# Side-chain replacements in a minibinder against a CopY family regulator

The target, a bacterial CopY family transcriptional regulator: MSRSEKPPLSDLENKVMAIVWKLQEVTADQVRQQLDSEPPLKDSTVRTILRRLEEKGYVSHRLDGRTYVYSPQVRSQSVAADAVRSIIERFCGGSLEALLVGMVDREVVSPETLQQLADKIAEQEKQTKKQDAPPQKPRRKRGA

The starting binder, 72 residues long: SPSIIALFLALAEKYGIDDFVEKLRGYLYELVKEQAPNFSEEEVKELYQEIDEFMSFLKNFFKQIMKEEEQQ

A model of the two together, with the target as the first chain:
């Protein structure tokens, strides 16, 4: 059983959380306006959902004047990574290698495709890391 | 791990989100079937439900990320 994850989200909570990730800083009214719900939700309902998300650790708020402005407490990529890690722990003994080898063995993905994408991702990770960190690594080429 | 999410995103982009999600779902279902003799019927049902919730989350996540890249 997974032990490391924040509580799961309802469908409505997922929709609200997606808006928070998209806009990065939102009021309850902005969330309500962005929701594609029929009938439209009341502002009080959206505020209750945002409070539940905060209790679950997904968002935090600050005051801007008299208004709460909500921001994501976690990145969507981190939530996705935790969910994938849970699956790996549950079904693959905690081994990413076992997951990938199994997917290749079962022909879910081709080994050629997996190799190409893994190499591409390694290059992209280095570029993202340099973008976030001071430029101190003069090497950027590895095999081409 | 950031690397595994990047790989899943790249696979979703290459095969299409719906196709990749369904392939991954099928693979995880097969893993549950292999482990089924070790679990009760209720546990197997719960594992399938967890997989379905995970696939739904990933599908929405992939759509969000690829939409953000478009709207940059």
């Amino acid at each position: 059983m997974s032990r490391s994850e924040k509580p799961p989200l309802s469908d409505l909570e997922n929709k609200v959380m997606a808006i928070v990730w998209k806009l990065q800083e939102v009021t309850a009214d902005q969330v309500r306006q962005q929701l594609d719900s029929e009938p439209p939700l009341k502002d009080s309902t959206v505020r209750t959902i945002l409070r539940r998300l905060e209790e679950k650790g997904y968002v935090s708020h600050r005051l801007d004047g008299r208004t709460y402005v909500y921001s994501p407490q976690v990145r969507s990529q981190s939530v996705a990574a935790d969910a994938v890690r849970s699956i790996i722990e549950r079904f693959c003994g905690g081994s990413l290698e076992a997951l990938l080898v199994g997917m290749v063995d079962r022909e879910v993905v081709s080994p050629e495709t997996l190799q190409q994408l893994a190499d591409k991702i390694a290059e992209q990770e280095k570029q993202t890391k340099k973008q976030d960190a001071p430029p101190q690594k003069p090497r950027r080429k590895r095999g081409a | 791990s950031p690397s595994i999410i990047a790989l899943f995103l790249a696979l979703a982009e290459k095969y299409g989100i719906d196709d990749f999600v369904e392939k991954l779902r099928g693979y995880l279902y097969e893993l549950v079937k292999e482990q089924a003799p070790n679990f009760s019927e209720e546990e197997v049902k719960e594992l399938y439900q967890e997989i379905d919730e995970f696939m739904s989350f990933l599908k929405n996540f992939f759509k969000q990320i690829m939409k953000e890249e478009e709207q940059q």

The binder laid three helices against a largely helical, hydrophobic site. The first met the target's Ala80, Val84, Leu100 and Leu117, the second its Phe91, Met103 and Arg106, and the third its stretch from Ser76 to Phe91. Every structure and binding verdict here came from computation, with nothing measured. Each mutant was compared with the baseline, the best design up to then. Replaced residues are always the binder's, and the partners they touched are the target's.

1. We begin with Asn60→Pro, in the third helix, where the asparagine had no lasting partner. As far as predicted binding went, the replacement was detrimental. The mutant could not be placed reliably on the target, probably because proline, lacking a backbone NH, disrupted the helix.

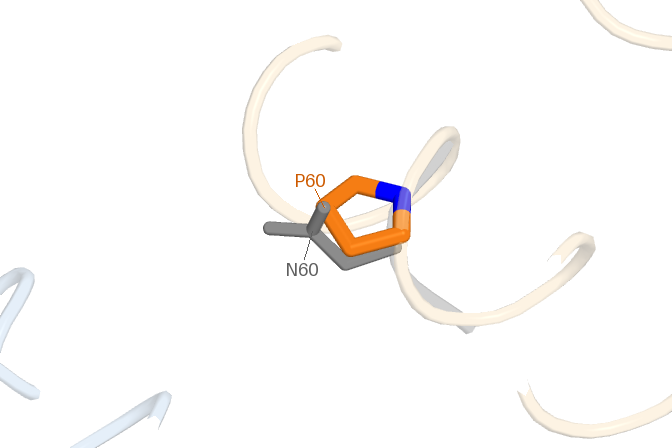
Asn60→Pro overlaid on the baseline pose, with no target residue near enough to draw; close-ups show old side chains gray, new ones orange and target residues blue. Throughout, dashed lines are the polar contacts of just the one model drawn; the text goes by what most predictions agree on, which may be fewer bonds.

2. Glu34→Ala removed the second helix's salt bridge to Arg106. The binder was predicted to bind as before. Alanine found no regular partner, while the binder's Phe57 gained contact with Ala83. The bridge apparently contributed little, as is common for exposed ion pairs.

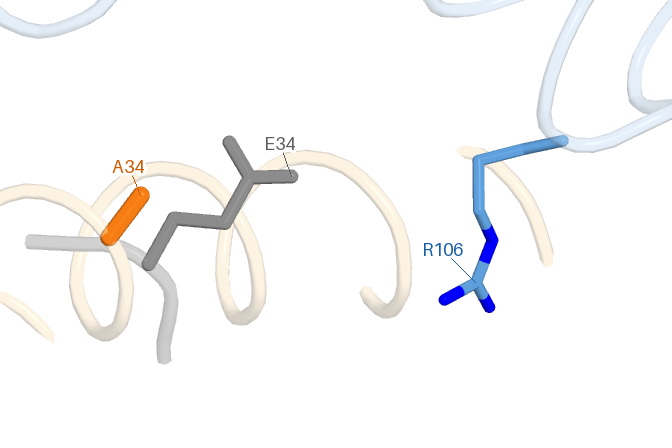
Glu34→Ala with the target's Arg106.

3. Phe57→Tyr added a hydroxyl to a third-helix ring resting on Val79 and Ala80. This mutant was expected to bind less tightly than the baseline. No dependable pose emerged, but a polar tip may have been unwelcome on that nonpolar patch.

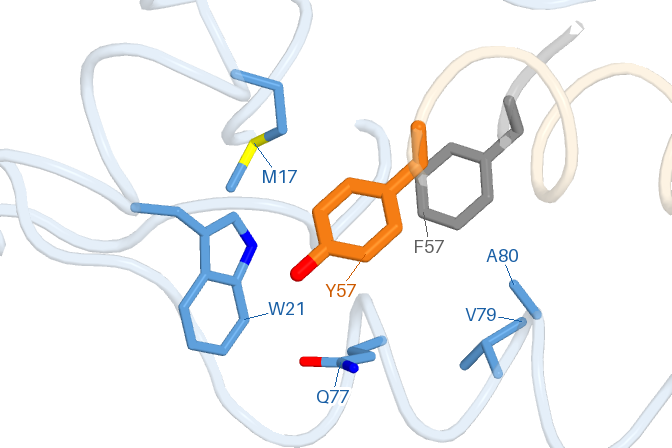
Phe57→Tyr with the target's Met17, Trp21, Gln77, Val79 and Ala80.

4. Phe8→Tyr made the same change in the first helix, against Val84. The computed guess was that binding stayed unchanged. The pose shifted: tyrosine lay against Leu96 and Leu100 and hydrogen-bonded to their backbone, while the binder's Ile5 left Ala80 and Ala81. Gains and losses seem to have cancelled.

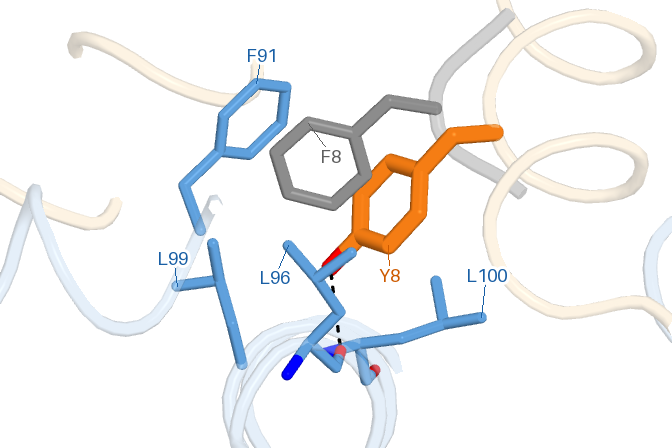
Phe8→Tyr with the target's Phe91, Leu96, Leu99 and Leu100, the old binder overlaid on the new pose.

5. Tyr27→Trp enlarged a second-helix ring lying among Leu99, Gly102, Met103, Arg106 and Val108. Recognition of the target was predicted to deteriorate. The placement became uncertain, suggesting that this niche suited tyrosine's particular shape.

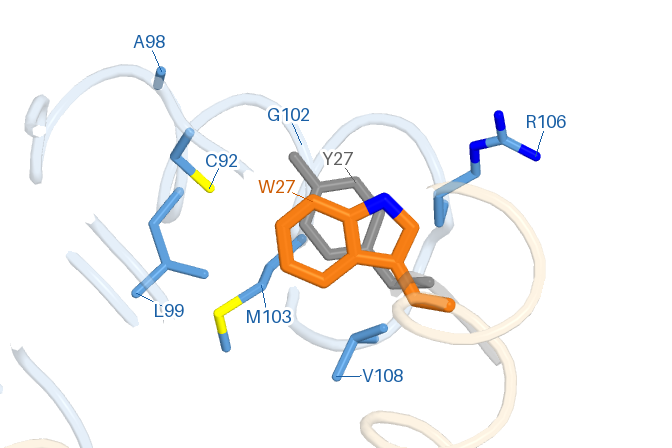
Tyr27→Trp amid target residues including Leu99, Gly102, Met103, Arg106 and Val108.

6. Glu30→Ile changed a second-helix residue that only grazed Arg106. With it in place, the binder matched the baseline in predicted binding. Isoleucine grazed the same arginine, and the binder's Leu47 lost touch with Arg90. Position 30 was probably too peripheral for its charge to matter.

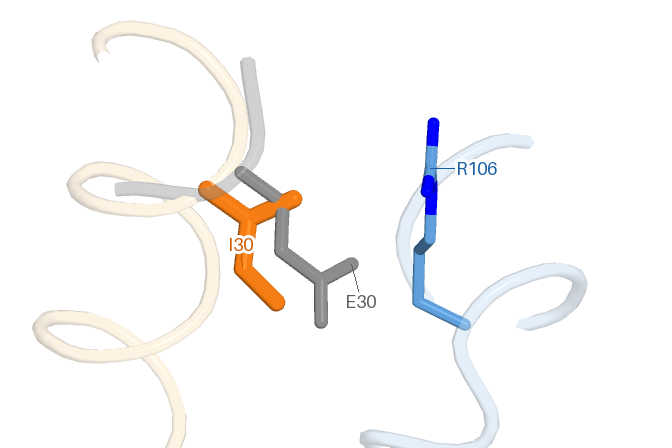
Glu30→Ile with the target's Arg106.

7. Glu30→Tyr, at that edge near Arg106, came with Phe57→Lys, at the ring on Val79 and Ala80. For predicted binding, the pair was detrimental, and no trustworthy pose resulted. I suspect the lysine, since even a hydroxyl had fared poorly at position 57, but neither replacement was tested alone.

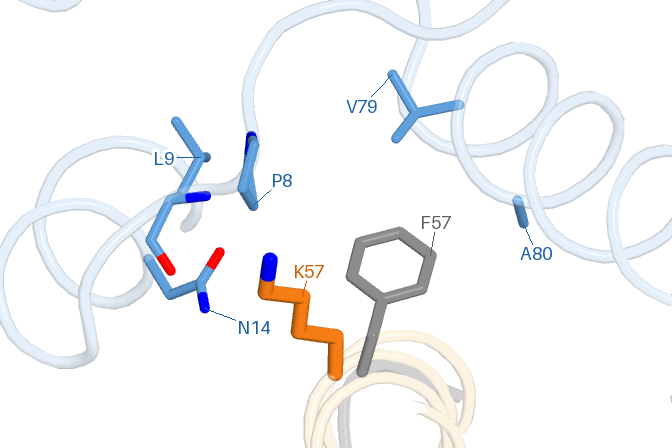
Phe57→Lys overlaid on the baseline pose, with the target's Pro8, Leu9, Asn14, Val79 and Ala80.

8. Ile65→Lys put a charge late in the third helix, where isoleucine brushed Gln77. The modelled binder bound about as readily as before. Lysine skimmed Ser76 and Gln77, presumably leaving its charge in water.

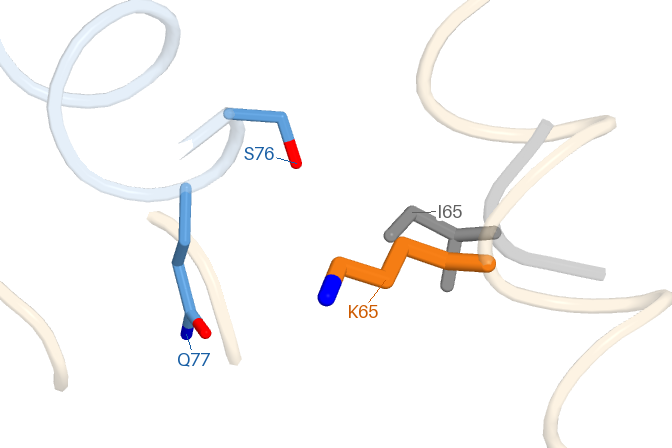
Ile65→Lys with the target's Ser76 and Gln77.

9. Ile5→Val trimmed a first-helix side chain sitting on Ala80 and Ala81. This mutant was expected to bind more tightly, and it became the baseline. Valine kept the same partners, so the contacts offered no explanation; perhaps the shorter group seated more comfortably.

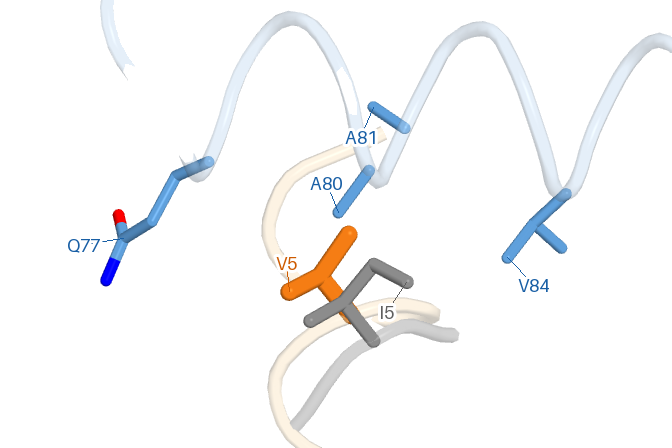
Ile5→Val with the target's Gln77, Ala80, Ala81 and Val84.

10. Leu11→Phe enlarged a first-helix residue touching Val109 and Leu117, while Glu50→Lys reversed a third-helix charge paired with Arg90. The prediction was that binding strengthened greatly, and both were carried forward. Phenylalanine kept leucine's partners and also reached Met103, Thr113 and Leu114. Lysine still lay against Arg90, now with like charges close together. Fuller hydrophobic filling plausibly outweighed the lost salt bridge, though the two effects were never separated.

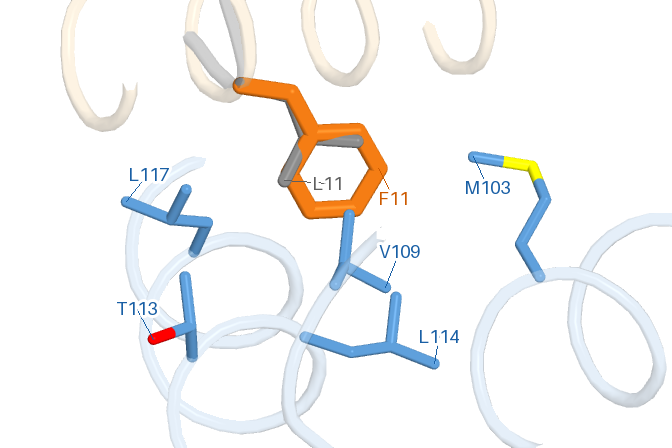
Leu11→Phe with the target's Met103, Val109, Thr113, Leu114 and Leu117.

11. Ile17→Val shortened a second-helix residue with no persistent target contact. Recognition was predicted to deteriorate sharply. Valine also stayed clear of the target, and the binder's Lys50 lost contact with Arg90. That hardly explained so large a drop; the binder's own packing may have suffered.

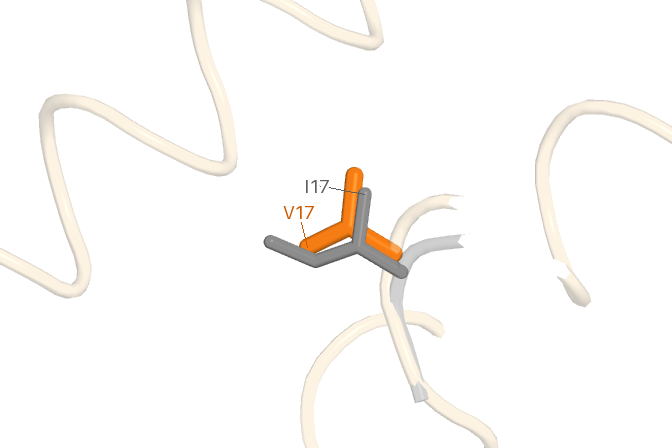
Ile17→Val, with no target residue near enough to draw.

12. Leu24→Ile and Tyr27→Arg altered second-helix neighbours that both touched Met103, the tyrosine also meeting Gly102 and Arg106. With these in place, the binder fell far below the baseline in predicted binding. Its pose was unresolved. Losing the fitted ring, placing a positive charge near Arg106, or branching at position 24 could each have contributed.

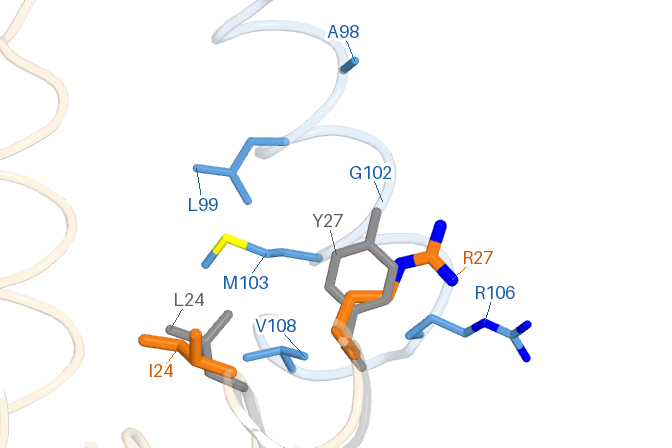
Tyr27→Arg and Leu24→Ile overlaid on the baseline pose, with target residues including Gly102, Met103 and Arg106.

13. Asn60→Pro returned on the current baseline, where the asparagine touched Lys15. As far as predicted binding went, it was severely detrimental. Again there was no reliable placement. Since proline had also hurt when this position had no partner, helix disruption remained the likeliest cause.

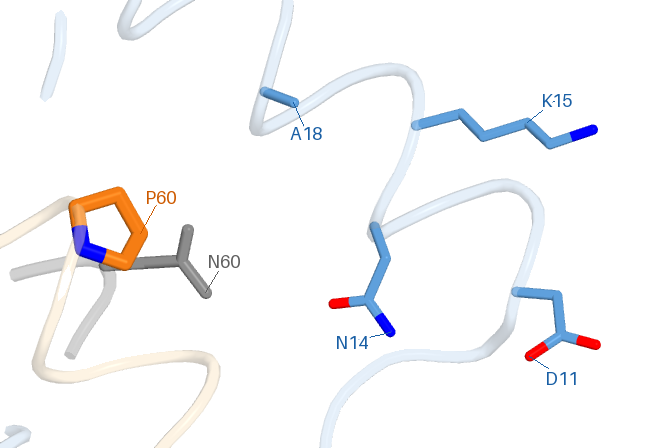
Asn60→Pro with the target's Asp11, Asn14, Lys15 and Ala18.

14. Leu47→Gln made a polar residue of a third-helix leucine lying against Arg90 and Phe91. The binder was now predicted to bind more readily, and this became the baseline. Glutamine kept the Phe91 contact and hydrogen-bonded to Arg90. Its methylenes and amide seem to have suited a spot that was part greasy, part charged.

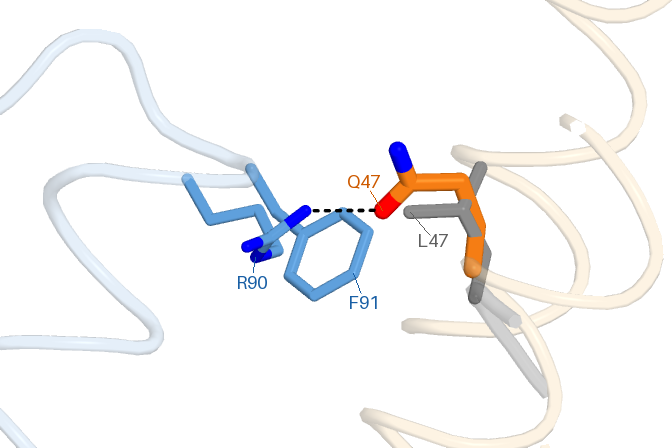
Leu47→Gln with the target's Arg90 and Phe91.

15. Phe54→His swapped a third-helix ring covering Ala83, Val84 and Ile87. This mutant was expected to bind about as well as the baseline. Histidine kept Ala83 and Ile87, lost Val84 and hydrogen-bonded to Ser86. The new bond may have offset the reduced hydrophobic cover.

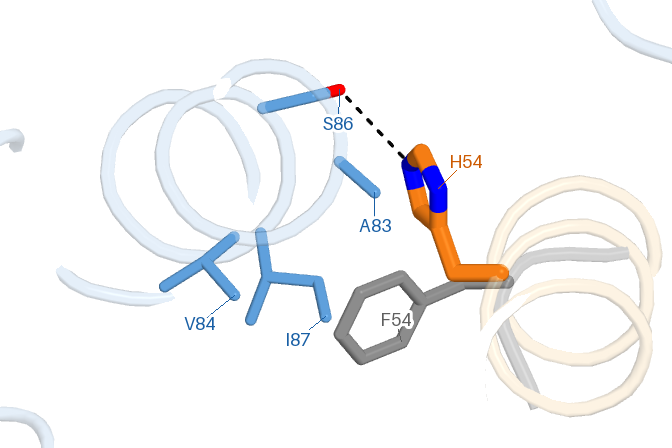
Phe54→His with the target's Ala83, Val84, Ser86 and Ile87.

16. Ile4→Ser and Leu24→Val shrank a first-helix residue on Val84 and Leu96 and a second-helix residue on Met103. The computed guess was that binding weakened greatly. Serine kept Leu96 and hydrogen-bonded to Glu97, but lost Val84. Valine still touched Met103, whereas the binder's Phe8 and Phe11 left it and gained Leu100. Lost hydrophobic bulk was a plausible cause, though neither replacement could be singled out.

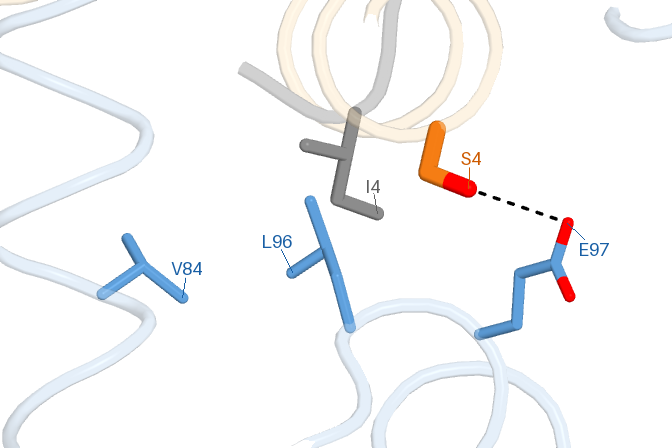
Ile4→Ser with the target's Val84, Leu96 and Glu97.

17. Ala10→Gly removed a first-helix methyl group resting on Leu117. Recognition was predicted to continue essentially unaltered, so the baseline stood. Glycine scarcely reached Leu117, while the binder's Lys14 gained contact with Thr113 and its Tyr15 hydrogen-bonded to Ser110. These may have compensated for a small loss.

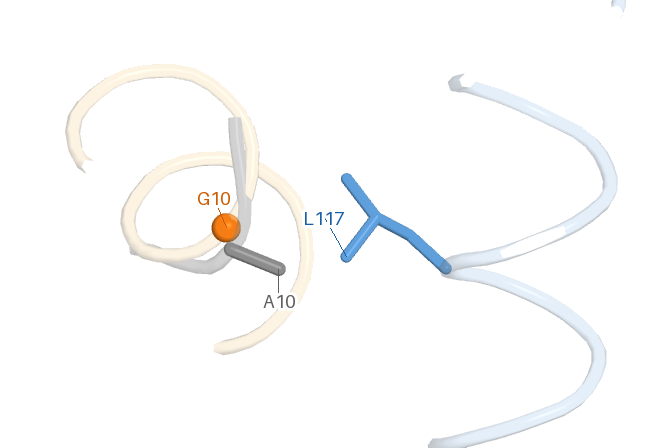
Ala10→Gly with the target's Leu117.

The best design was mutant 14, carrying Ile5→Val, Leu11→Phe, Leu47→Gln and Glu50→Lys. It was predicted to bind far better than the start, with a confidently modelled interface.

Its sequence: SPSIVALFLAFAEKYGIDDFVEKLRGYLYELVKEQAPNFSEEEVKEQYQKIDEFMSFLKNFFKQIMKEEEQQ

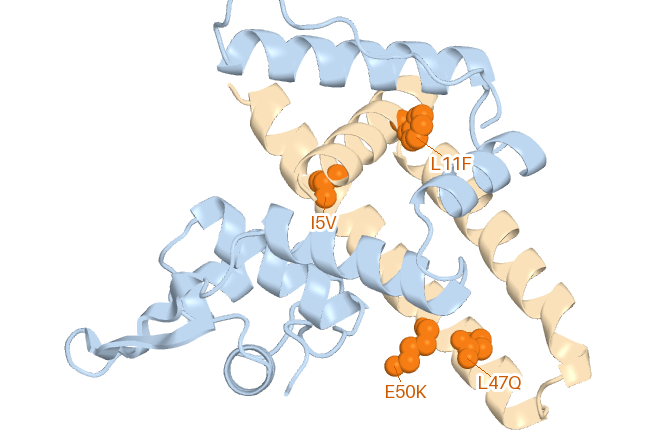
The final complex, target pale blue and binder pale orange, with side chains that differ from the start as orange spheres.

So what did this target want? The predictions favored a hydrophobic first helix: Ile4 and Leu7 on the target's Leu96 and Leu100, a compact Val5 on its Ala80 and Ala81, and Phe11 between its Met103 and Leu117, a ring tested only alongside Lys50. They favored keeping the binder's Leu24 and Tyr27 at the target's Met103, and an unsubstituted Phe57 on its Val79 and Ala80. Polar groups suited places where they found a hydrogen-bond partner, above all the binder's Gln47 at the target's Arg90; tyrosine at binder position 8 and histidine at 54 merely broke even. The starting salt bridges appeared dispensable.

In the binder, the predictions argued against proline at position 60, tryptophan at 27, tyrosine at 57, and shrinking positions 4 and 24 together. Charges at 27 or 57 were also disfavored, though tried only in pairs. Finally, they favored keeping Ile17, which mattered even without a lasting contact with the target.